# Varying a nanobody against a bacterial acetyltransferase

The target is a bacterial 2,3,4,5-tetrahydropyridine-2,6-dicarboxylate N-acetyltransferase, or possibly one domain of it. The site is a surface of strands and loops, where hydrophobic side chains and prolines lie among charged residues. The binder is a nanobody, a single antibody domain with three binding loops, CDR1 to CDR3.

Target sequence: MCTRAAVLIGDHVMFGPNVTVITGSHRTDIVGRYMSTIGNDEKLPDNDSPIVFEGDNWVATGATILKGVTIGYGSIVAAGAIVTNDVPPFCVVGGVPAKIIKMRFREDVLKEHVRILDGLK

Starting nanobody: EVQLLESGGGEVQPGGSLRLSCAASGFTVSDYTMSWYRQAPGKQREWVSVILRFGNTSYAESVKGRFTISRDNAKNTLYLQMSSLRAEDTAVYYCAKRQYDLGVRGPYWGQGTLVTVKP

Structure prediction before any mutation:
Amino acid sequence: MCTRAAVLIGDHVMFGPNVTVITGSHRTDIVGRYMSTIGNDEKLPDNDSPIVFEGDNWVATGATILKGVTIGYGSIVAAGAIVTNDVPPFCVVGGVPAKIIKMRFREDVLKEHVRILDGLK
Amino acid sequence: EVQLLESGGGEVQPGGSLRLSCAASGFTVSDYTMSWYRQAPGKQREWVSVILRFGNTSYAESVKGRFTISRDNAKNTLYLQMSSLRAEDTAVYYCAKRQYDLGVRGPYWGQGTLVTVKP
Repeated sequence: MCTRAAVLIGDHVMFGPNVTVITGSHRTDIVGRYMSTIGNDEKLPDNDSPIVFEGDNWVATGATILKGVTIGYGSIVAAGAIVTNDVPPFCVVGGVPAKIIKMRFREDVLKEHVRILDGLK
Repeated sequence: EVQLLESGGGEVQPGGSLRLSCAASGFTVSDYTMSWYRQAPGKQREWVSVILRFGNTSYAESVKGRFTISRDNAKNTLYLQMSSLRAEDTAVYYCAKRQYDLGVRGPYWGQGTLVTVKP
């Protein structure tokens, strides 16, 4: 809350065109106040986390990522998706709101993939 | 079972240094995004720093250049090296592990360790 949410972009992240990253929001919970009158100094800290792209991500054209969301390592955000919650590693999410469509790899293949990538470091 | 145990807090003079530790069990620190948060008395909890799986780091603007997040994979431990400490840094500091389940917001928290910067 003390600062606007940062956007942290890990290694090997690819963005398609027209990707929107939303770092801010408004409080909706104050009785007796119009939402437009609630200032930044009154924000709750429950969504203070930066938006994070952990690495090896493909964020396809037209996707929207909301505040506080972490896109897990190796995951893909399908075109046009609106991501409202954290995405686990090595999956594909899509839709509005985004949900897991599939995993990139079977578990045994994933272990080998990660082993190879760790060797490149 | 996941556990995070913070230590290394204490009293320090302005301009001083401390190193916080977060011993992790039940998971491998280097497989996850790990963070430090802090909460001053009467104030809301705020993000301080994050380290990604491949070692990329980021810091809140208020601590950038003064704090360093790191990890020791052999000890399965996360660190926060704090220097040039100021009164505004007084807070309980929490180690946090990112959770990736859809619908679950926020990280898994440790118990916290108190840092007090005295005049």

All complexes here are computer models, and the outcomes are predictions drawn from them, not measurements. Residues are numbered sequentially along each chain, without an antibody scheme. Each variant is made from and compared with the incumbent, the best design so far.

## S58Y

The binder's Ser58, in CDR2, rests against Leu8 on a target strand. Replacing it with tyrosine is expected to enhance affinity, and the variant becomes the incumbent.

Tyr58 keeps that contact and hydrogen-bonds to the backbone of target Ile9. The pose shifts, bringing binder Trp47 onto Leu8 as binder Leu52 leaves it. A ring probably covers the leucine better than a small polar side chain can.

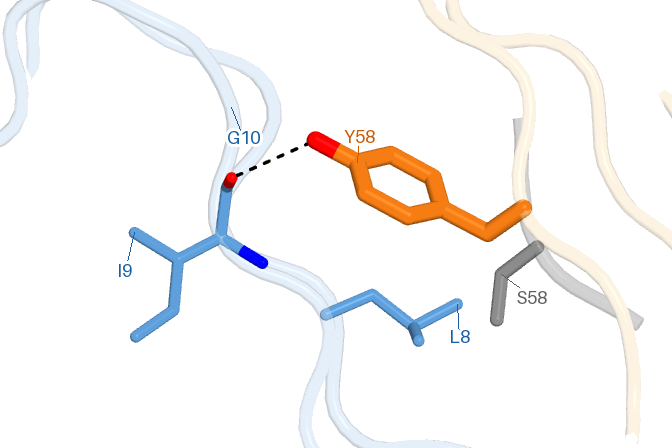
S58Y, with the old side chain in gray, the new one in orange, and target Leu8, Ile9 and Gly10 in blue. Here and below, any dashes link polar atoms that lie close in one sampled model; some don't hold up in repeat predictions, and the text doesn't count them.

## Y58F

Phenylalanine removes the hydroxyl from binder Tyr58, which touches target Leu8 and bonds to Ile9. This variant is superior by the score and is carried forward.

Phe58 stays against Leu8 without the hydrogen bond, while binder Phe54 picks up target Leu117. The ring seems to be the useful part, and the hydroxyl may not repay the cost of leaving water.

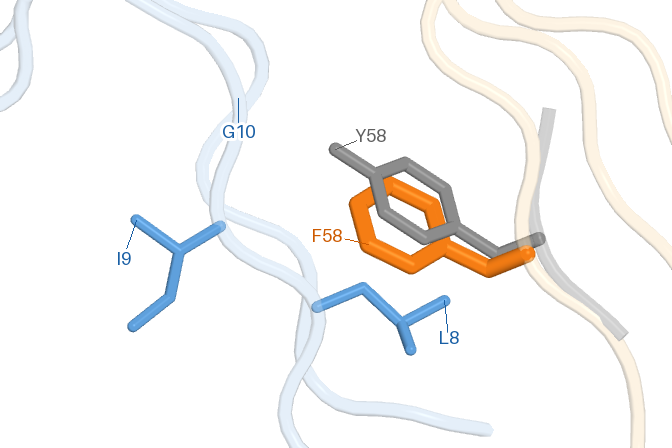
Y58F beside target Leu8, Ile9 and Gly10.

## L52W

Leu52, in the binder's CDR2, nestles against target Val52 and Glu54. Tryptophan here is predicted to diminish binding sharply, so leucine stays.

The variant has no reliable modeled pose. One plausible reading is that the bulky indole cannot fit the space that leucine fills.

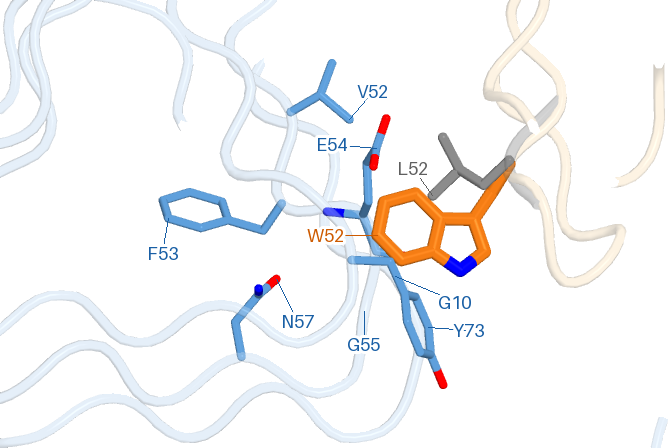
L52W laid onto the incumbent's pose, near target Val52, Phe53, Glu54 and Tyr73.

## Y100K

In CDR3, binder Tyr100 hydrogen-bonds to target Glu54 and lies against Thr70, Gly72, Pro88 and Pro89. Mutation to lysine is expected to reduce affinity and is not kept.

The pose shifts, and Lys100 is left with a bond from its backbone to target Asp86. Despite the acidic residues nearby, a flexible cation appears to be a poor substitute for a ring lying against prolines.

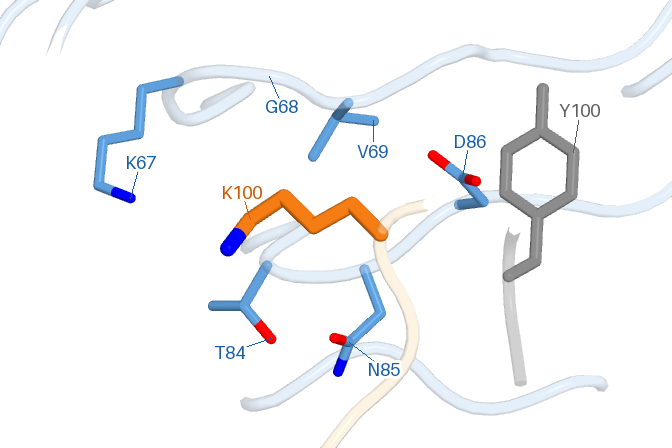
Y100K, with the old binder laid onto the new pose, near target Lys67, Gly68, Asn85 and Asp86.

## R53K

The binder's Arg53, in CDR2, forms a salt bridge with target Asp118 while sitting near the like charge of Lys121. Lysine preserves the positive charge. The variant is inferior by the score, and arginine remains.

Lys53 finds no lasting partner, perhaps because its shorter side chain reaches the aspartate less easily.

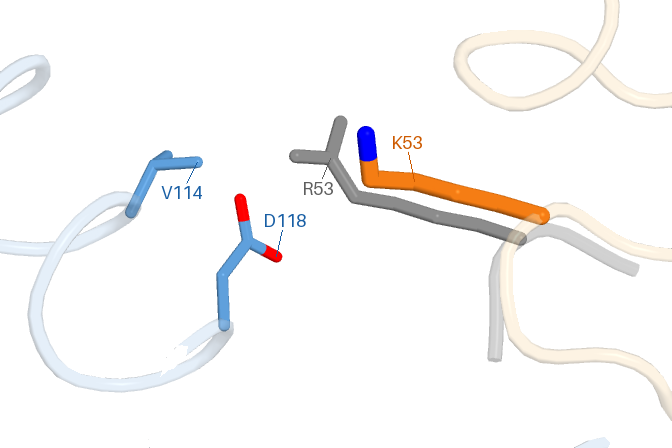
R53K with target Val114 and Asp118.

## L52A

Alanine trims binder Leu52, which contacts target Val52 and Glu54, to a methyl group. The mutation is predicted to diminish binding and is set aside.

Ala52 only grazes Glu54. Other contacts rearrange, with hydrogen bonds to target Ser49 and Asp11 lost. The small side chain likely leaves a gap over the target strand.

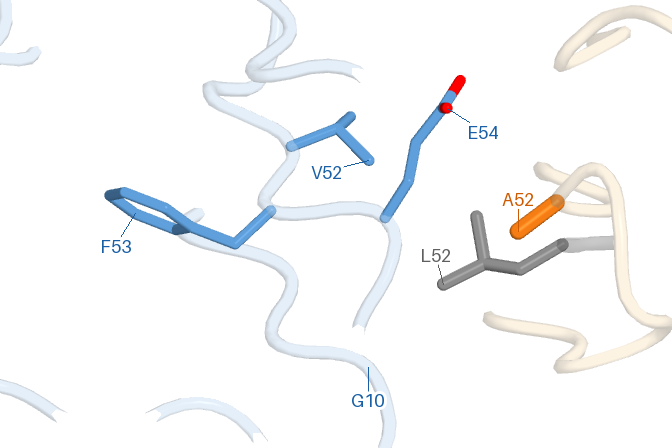
L52A facing target Val52, Phe53 and Glu54.

## F58W

Binder Phe58 leans on target Leu8, and tryptophan enlarges its ring system. Predicted affinity is about the same, so the incumbent keeps phenylalanine.

Trp58 touches target Ile9 as well as Leu8. The position apparently has room for a larger aromatic, although the extra surface brings no clear benefit.

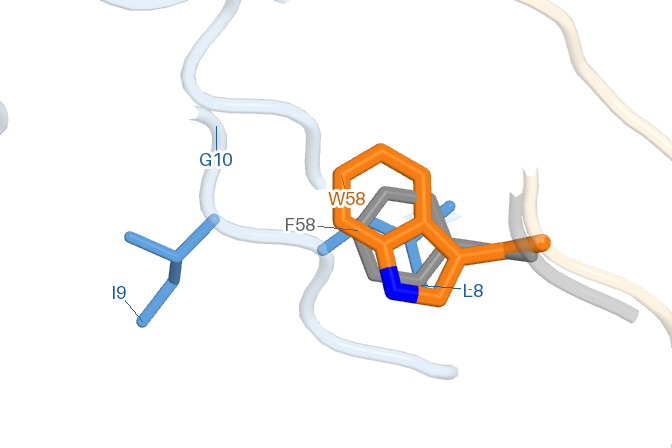
F58W next to target Leu8, Ile9 and Gly10.

## L52D

Aspartate places a negative charge where binder Leu52 meets target Val52 and Glu54. By the score this variant is far inferior, and it is dropped.

Modeling yields no dependable pose. A carboxylate would presumably repel Glu54 while giving up the hydrophobic contact with the valine.

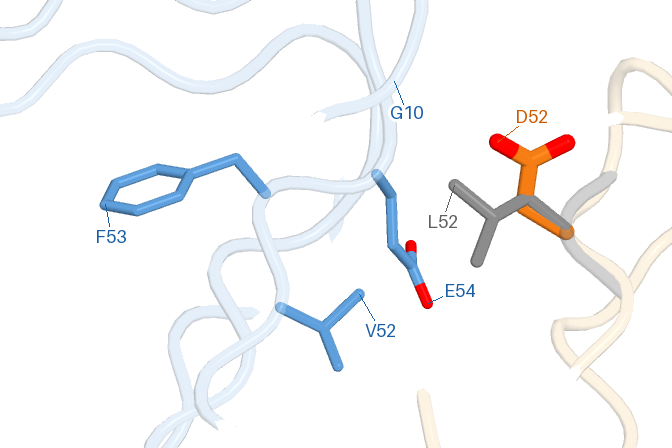
L52D laid onto the incumbent's pose, beside target Val52, Phe53 and Glu54.

## G103E

Gly103, in the binder's CDR3, has no consistent contact with the target. Glutamate in its place is predicted to boost binding, and this variant takes over as incumbent.

Glu103 forms a salt bridge with target Lys99. The backbones of binder Gln99 and Tyr100 also gain hydrogen bonds to target Asp86, which suggests that the charge pair helps seat the surrounding loop.

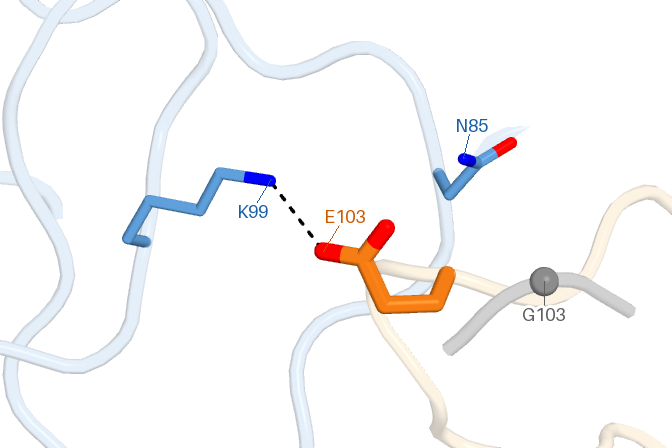
G103E, with the old binder laid onto the new pose, near target Asn85 and Lys99.

## R53Y

In this incumbent, binder Arg53 only brushes target Glu54, Tyr73, Pro89 and Phe90. Swapping it for tyrosine leaves predicted binding essentially unchanged, and arginine is retained.

Tyr53 settles against target Tyr73. With the earlier salt bridge already absent, there may be little to lose by replacing the arginine.

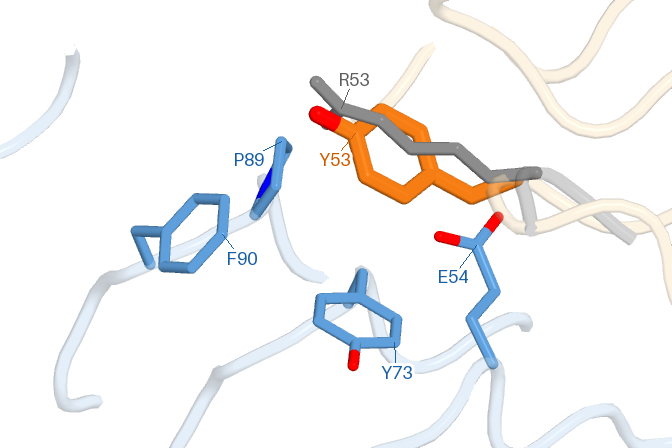
R53Y among target Glu54, Tyr73, Pro89 and Phe90.

## Y100R

Binder Tyr100 now bonds to target Glu54, contacts Gly72, Pro88 and Pro89, and reaches Asp86 through its backbone. Arginine is expected to reduce affinity greatly, so tyrosine stays.

Arg100 retains the backbone bond and the Pro89 contact but loses the rest. It forms no salt bridge with Glu54, suggesting that shape matters more here than opposite charge.

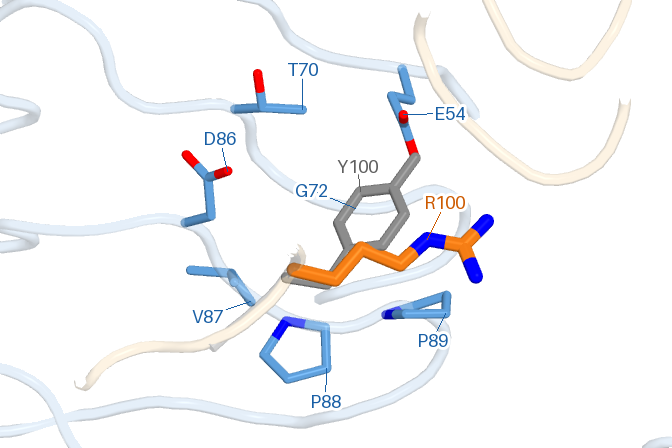
Y100R with target Glu54, Asp86, Pro88 and Pro89.

## T33N

Thr33, in the binder's CDR1, hydrogen-bonds to target Glu54. Asparagine, another small polar residue, replaces it. The result is far inferior by the score, and the incumbent stands.

No trustworthy pose emerges, so contacts cannot explain the drop. The bond to Glu54 may depend on the exact reach of threonine's hydroxyl.

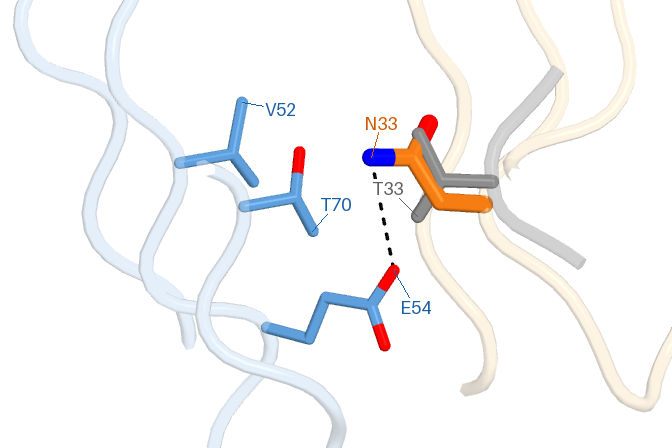
T33N near target Val52, Glu54 and Thr70.

## R98K

The binder's Arg98, in CDR3, makes a salt bridge with target Asp86 and hydrogen-bonds to Thr70 and the backbone of Gly68. Lysine is predicted to diminish binding and is not adopted.

Lys98 still engages Thr70 and Asp86 but misses Gly68, and binder Gln99 and Tyr100 lose their backbone bonds to Asp86. Arginine's broad guanidinium group probably links partners that lysine's amine cannot span.

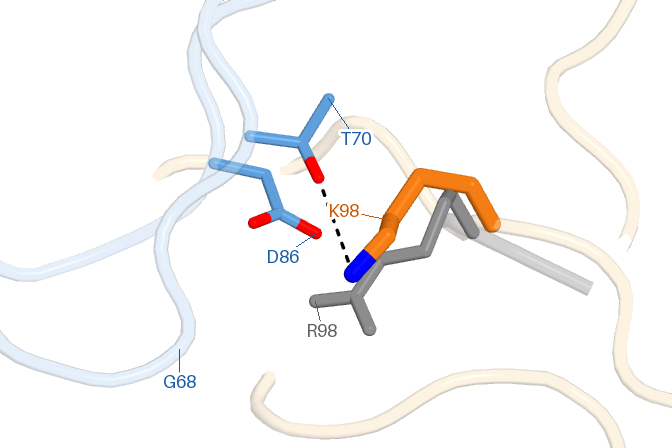
R98K with target Gly68, Thr70 and Asp86.

## D101N

Asp101, in the binder's CDR3, makes only glancing contact with target Asn85 and Asp86. Asparagine removes its charge while keeping its shape. The variant is about level by the score, leaving aspartate in place.

Asn101 forms a backbone-to-backbone hydrogen bond with Asp86, while binder Arg105 comes near the like charge of target Lys67. These effects may offset each other.

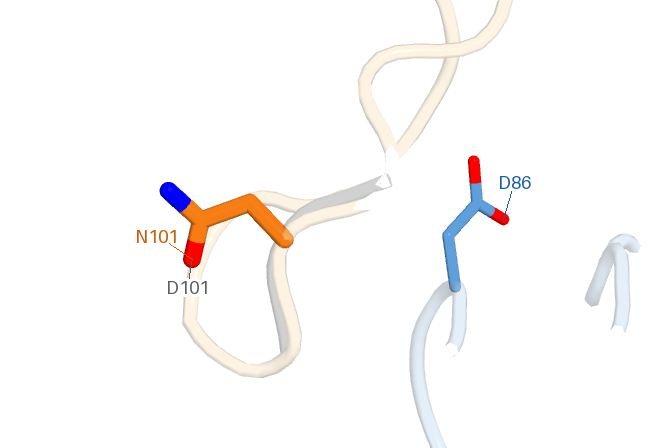
D101N beside target Asp86.

## D101P

Proline constrains the backbone at binder Asp101, which skims target Asn85 and Asp86. This mutation is expected to reduce affinity substantially and is discarded.

Pro101 touches target Pro88, but the backbone bonds from binder Gln99 and Tyr100 to Asp86 disappear. Since asparagine is tolerated, an altered loop shape is a likelier cause than the missing charge.

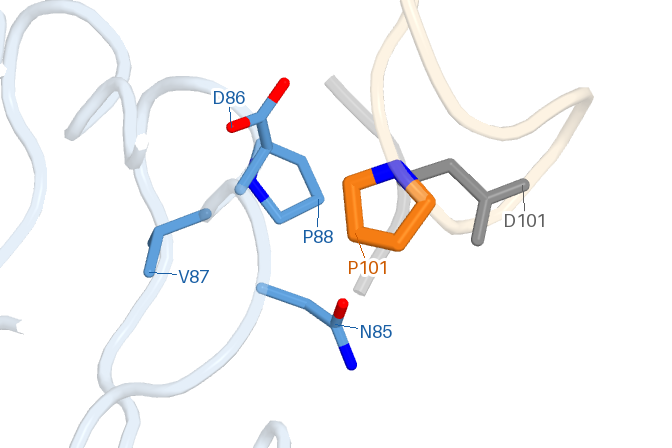
D101P alongside target Asn85, Asp86, Val87 and Pro88.

## R98G

Glycine removes the side chain that ties binder Arg98 to target Gly68, Thr70 and Asp86. The change is predicted to diminish binding severely, and arginine stays.

Gly98 holds no stable contact with the target. The penalty exceeds that for lysine, consistent with also losing the salt bridge and the Thr70 bond.

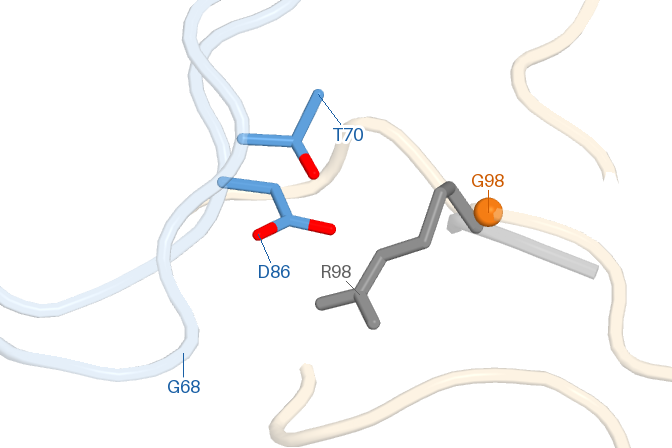
R98G with target Gly68, Thr70 and Asp86.

## R105K

Further along CDR3, binder Arg105 scarcely reaches target Asn85. With lysine there, expected affinity hardly moves, and the incumbent is unchanged.

Lys105 hydrogen-bonds to Asn85. Such a bond at the edge of an interface may be worth little more than the bonds to water that it replaces.

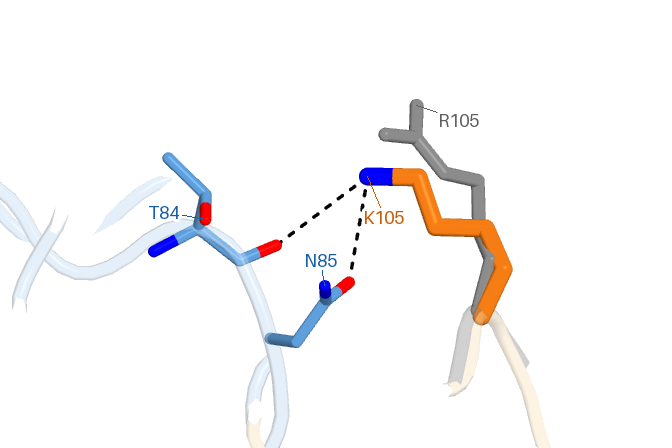
R105K near target Thr84 and Asn85.

## Y100T

Threonine keeps a hydroxyl but removes the ring of binder Tyr100, which spans target Glu54, Gly72, Pro88 and Pro89. The variant is markedly inferior by the score and is not retained.

Its placement on the target is uncertain. Threonine is probably too short to cover the prolines and reach the glutamate.

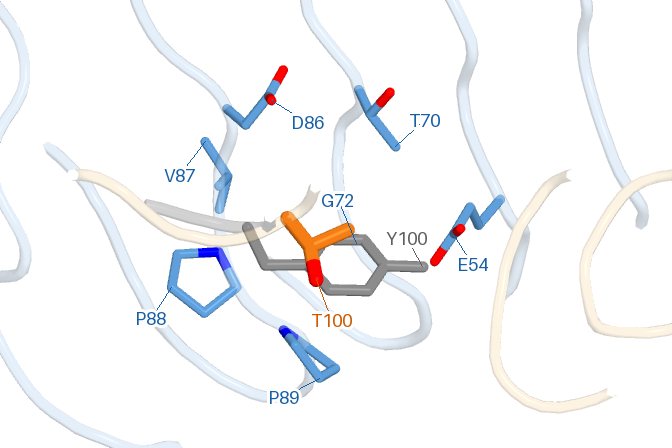
Y100T with target Glu54, Gly72, Pro88 and Pro89.

## The final design: S58F+G103E

The best design overall carries S58F+G103E, with Phe58 reached by way of tyrosine. It is far superior to the start by the score, and its interface is predicted with moderate confidence.

Final nanobody: EVQLLESGGGEVQPGGSLRLSCAASGFTVSDYTMSWYRQAPGKQREWVSVILRFGNTFYAESVKGRFTISRDNAKNTLYLQMSSLRAEDTAVYYCAKRQYDLEVRGPYWGQGTLVTVKP

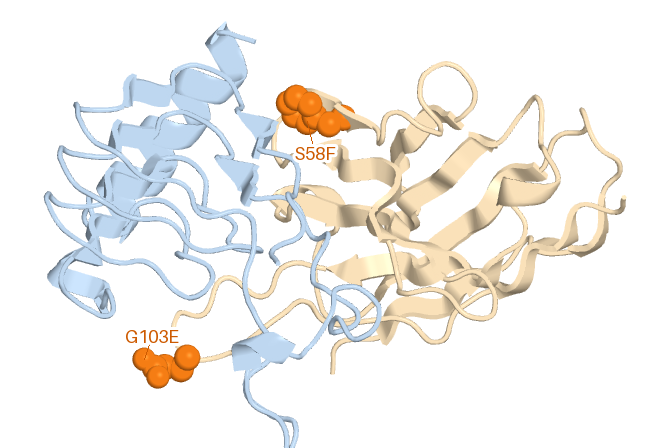
The whole final complex, with the target in pale blue, the binder in pale orange and the side chains of S58F+G103E as orange spheres.

## What this target wants from a binder

Over the target's strands, the predictions favor hydrophobic side chains of suitable size. Binder position 58 does best with an aromatic ring on target Leu8, either phenylalanine or tryptophan. Position 52 is more selective: leucine against target Val52 outperforms the larger, smaller and acidic alternatives tried.

Along the target's loops, the models favor well-placed polar groups. Binder Thr33 and Tyr100 both hydrogen-bond to target Glu54, and the tyrosine also covers target Pro88 and Pro89. Binder Arg98 connects target Gly68, Thr70 and Asp86, while a glutamate at binder position 103 pairs with target Lys99. The CDR3 backbone runs alongside target Asp86 and bonds to it.

Binder positions with only light contact allow some freedom, as with tyrosine at 53, asparagine at 101 or lysine at 105, though none improves predicted binding. The predictions argue against proline at 101, against replacing Tyr100 with a cation or a short polar residue, and against assuming that a similar side chain will serve where a polar contact is already made, as in T33N, R53K and R98K.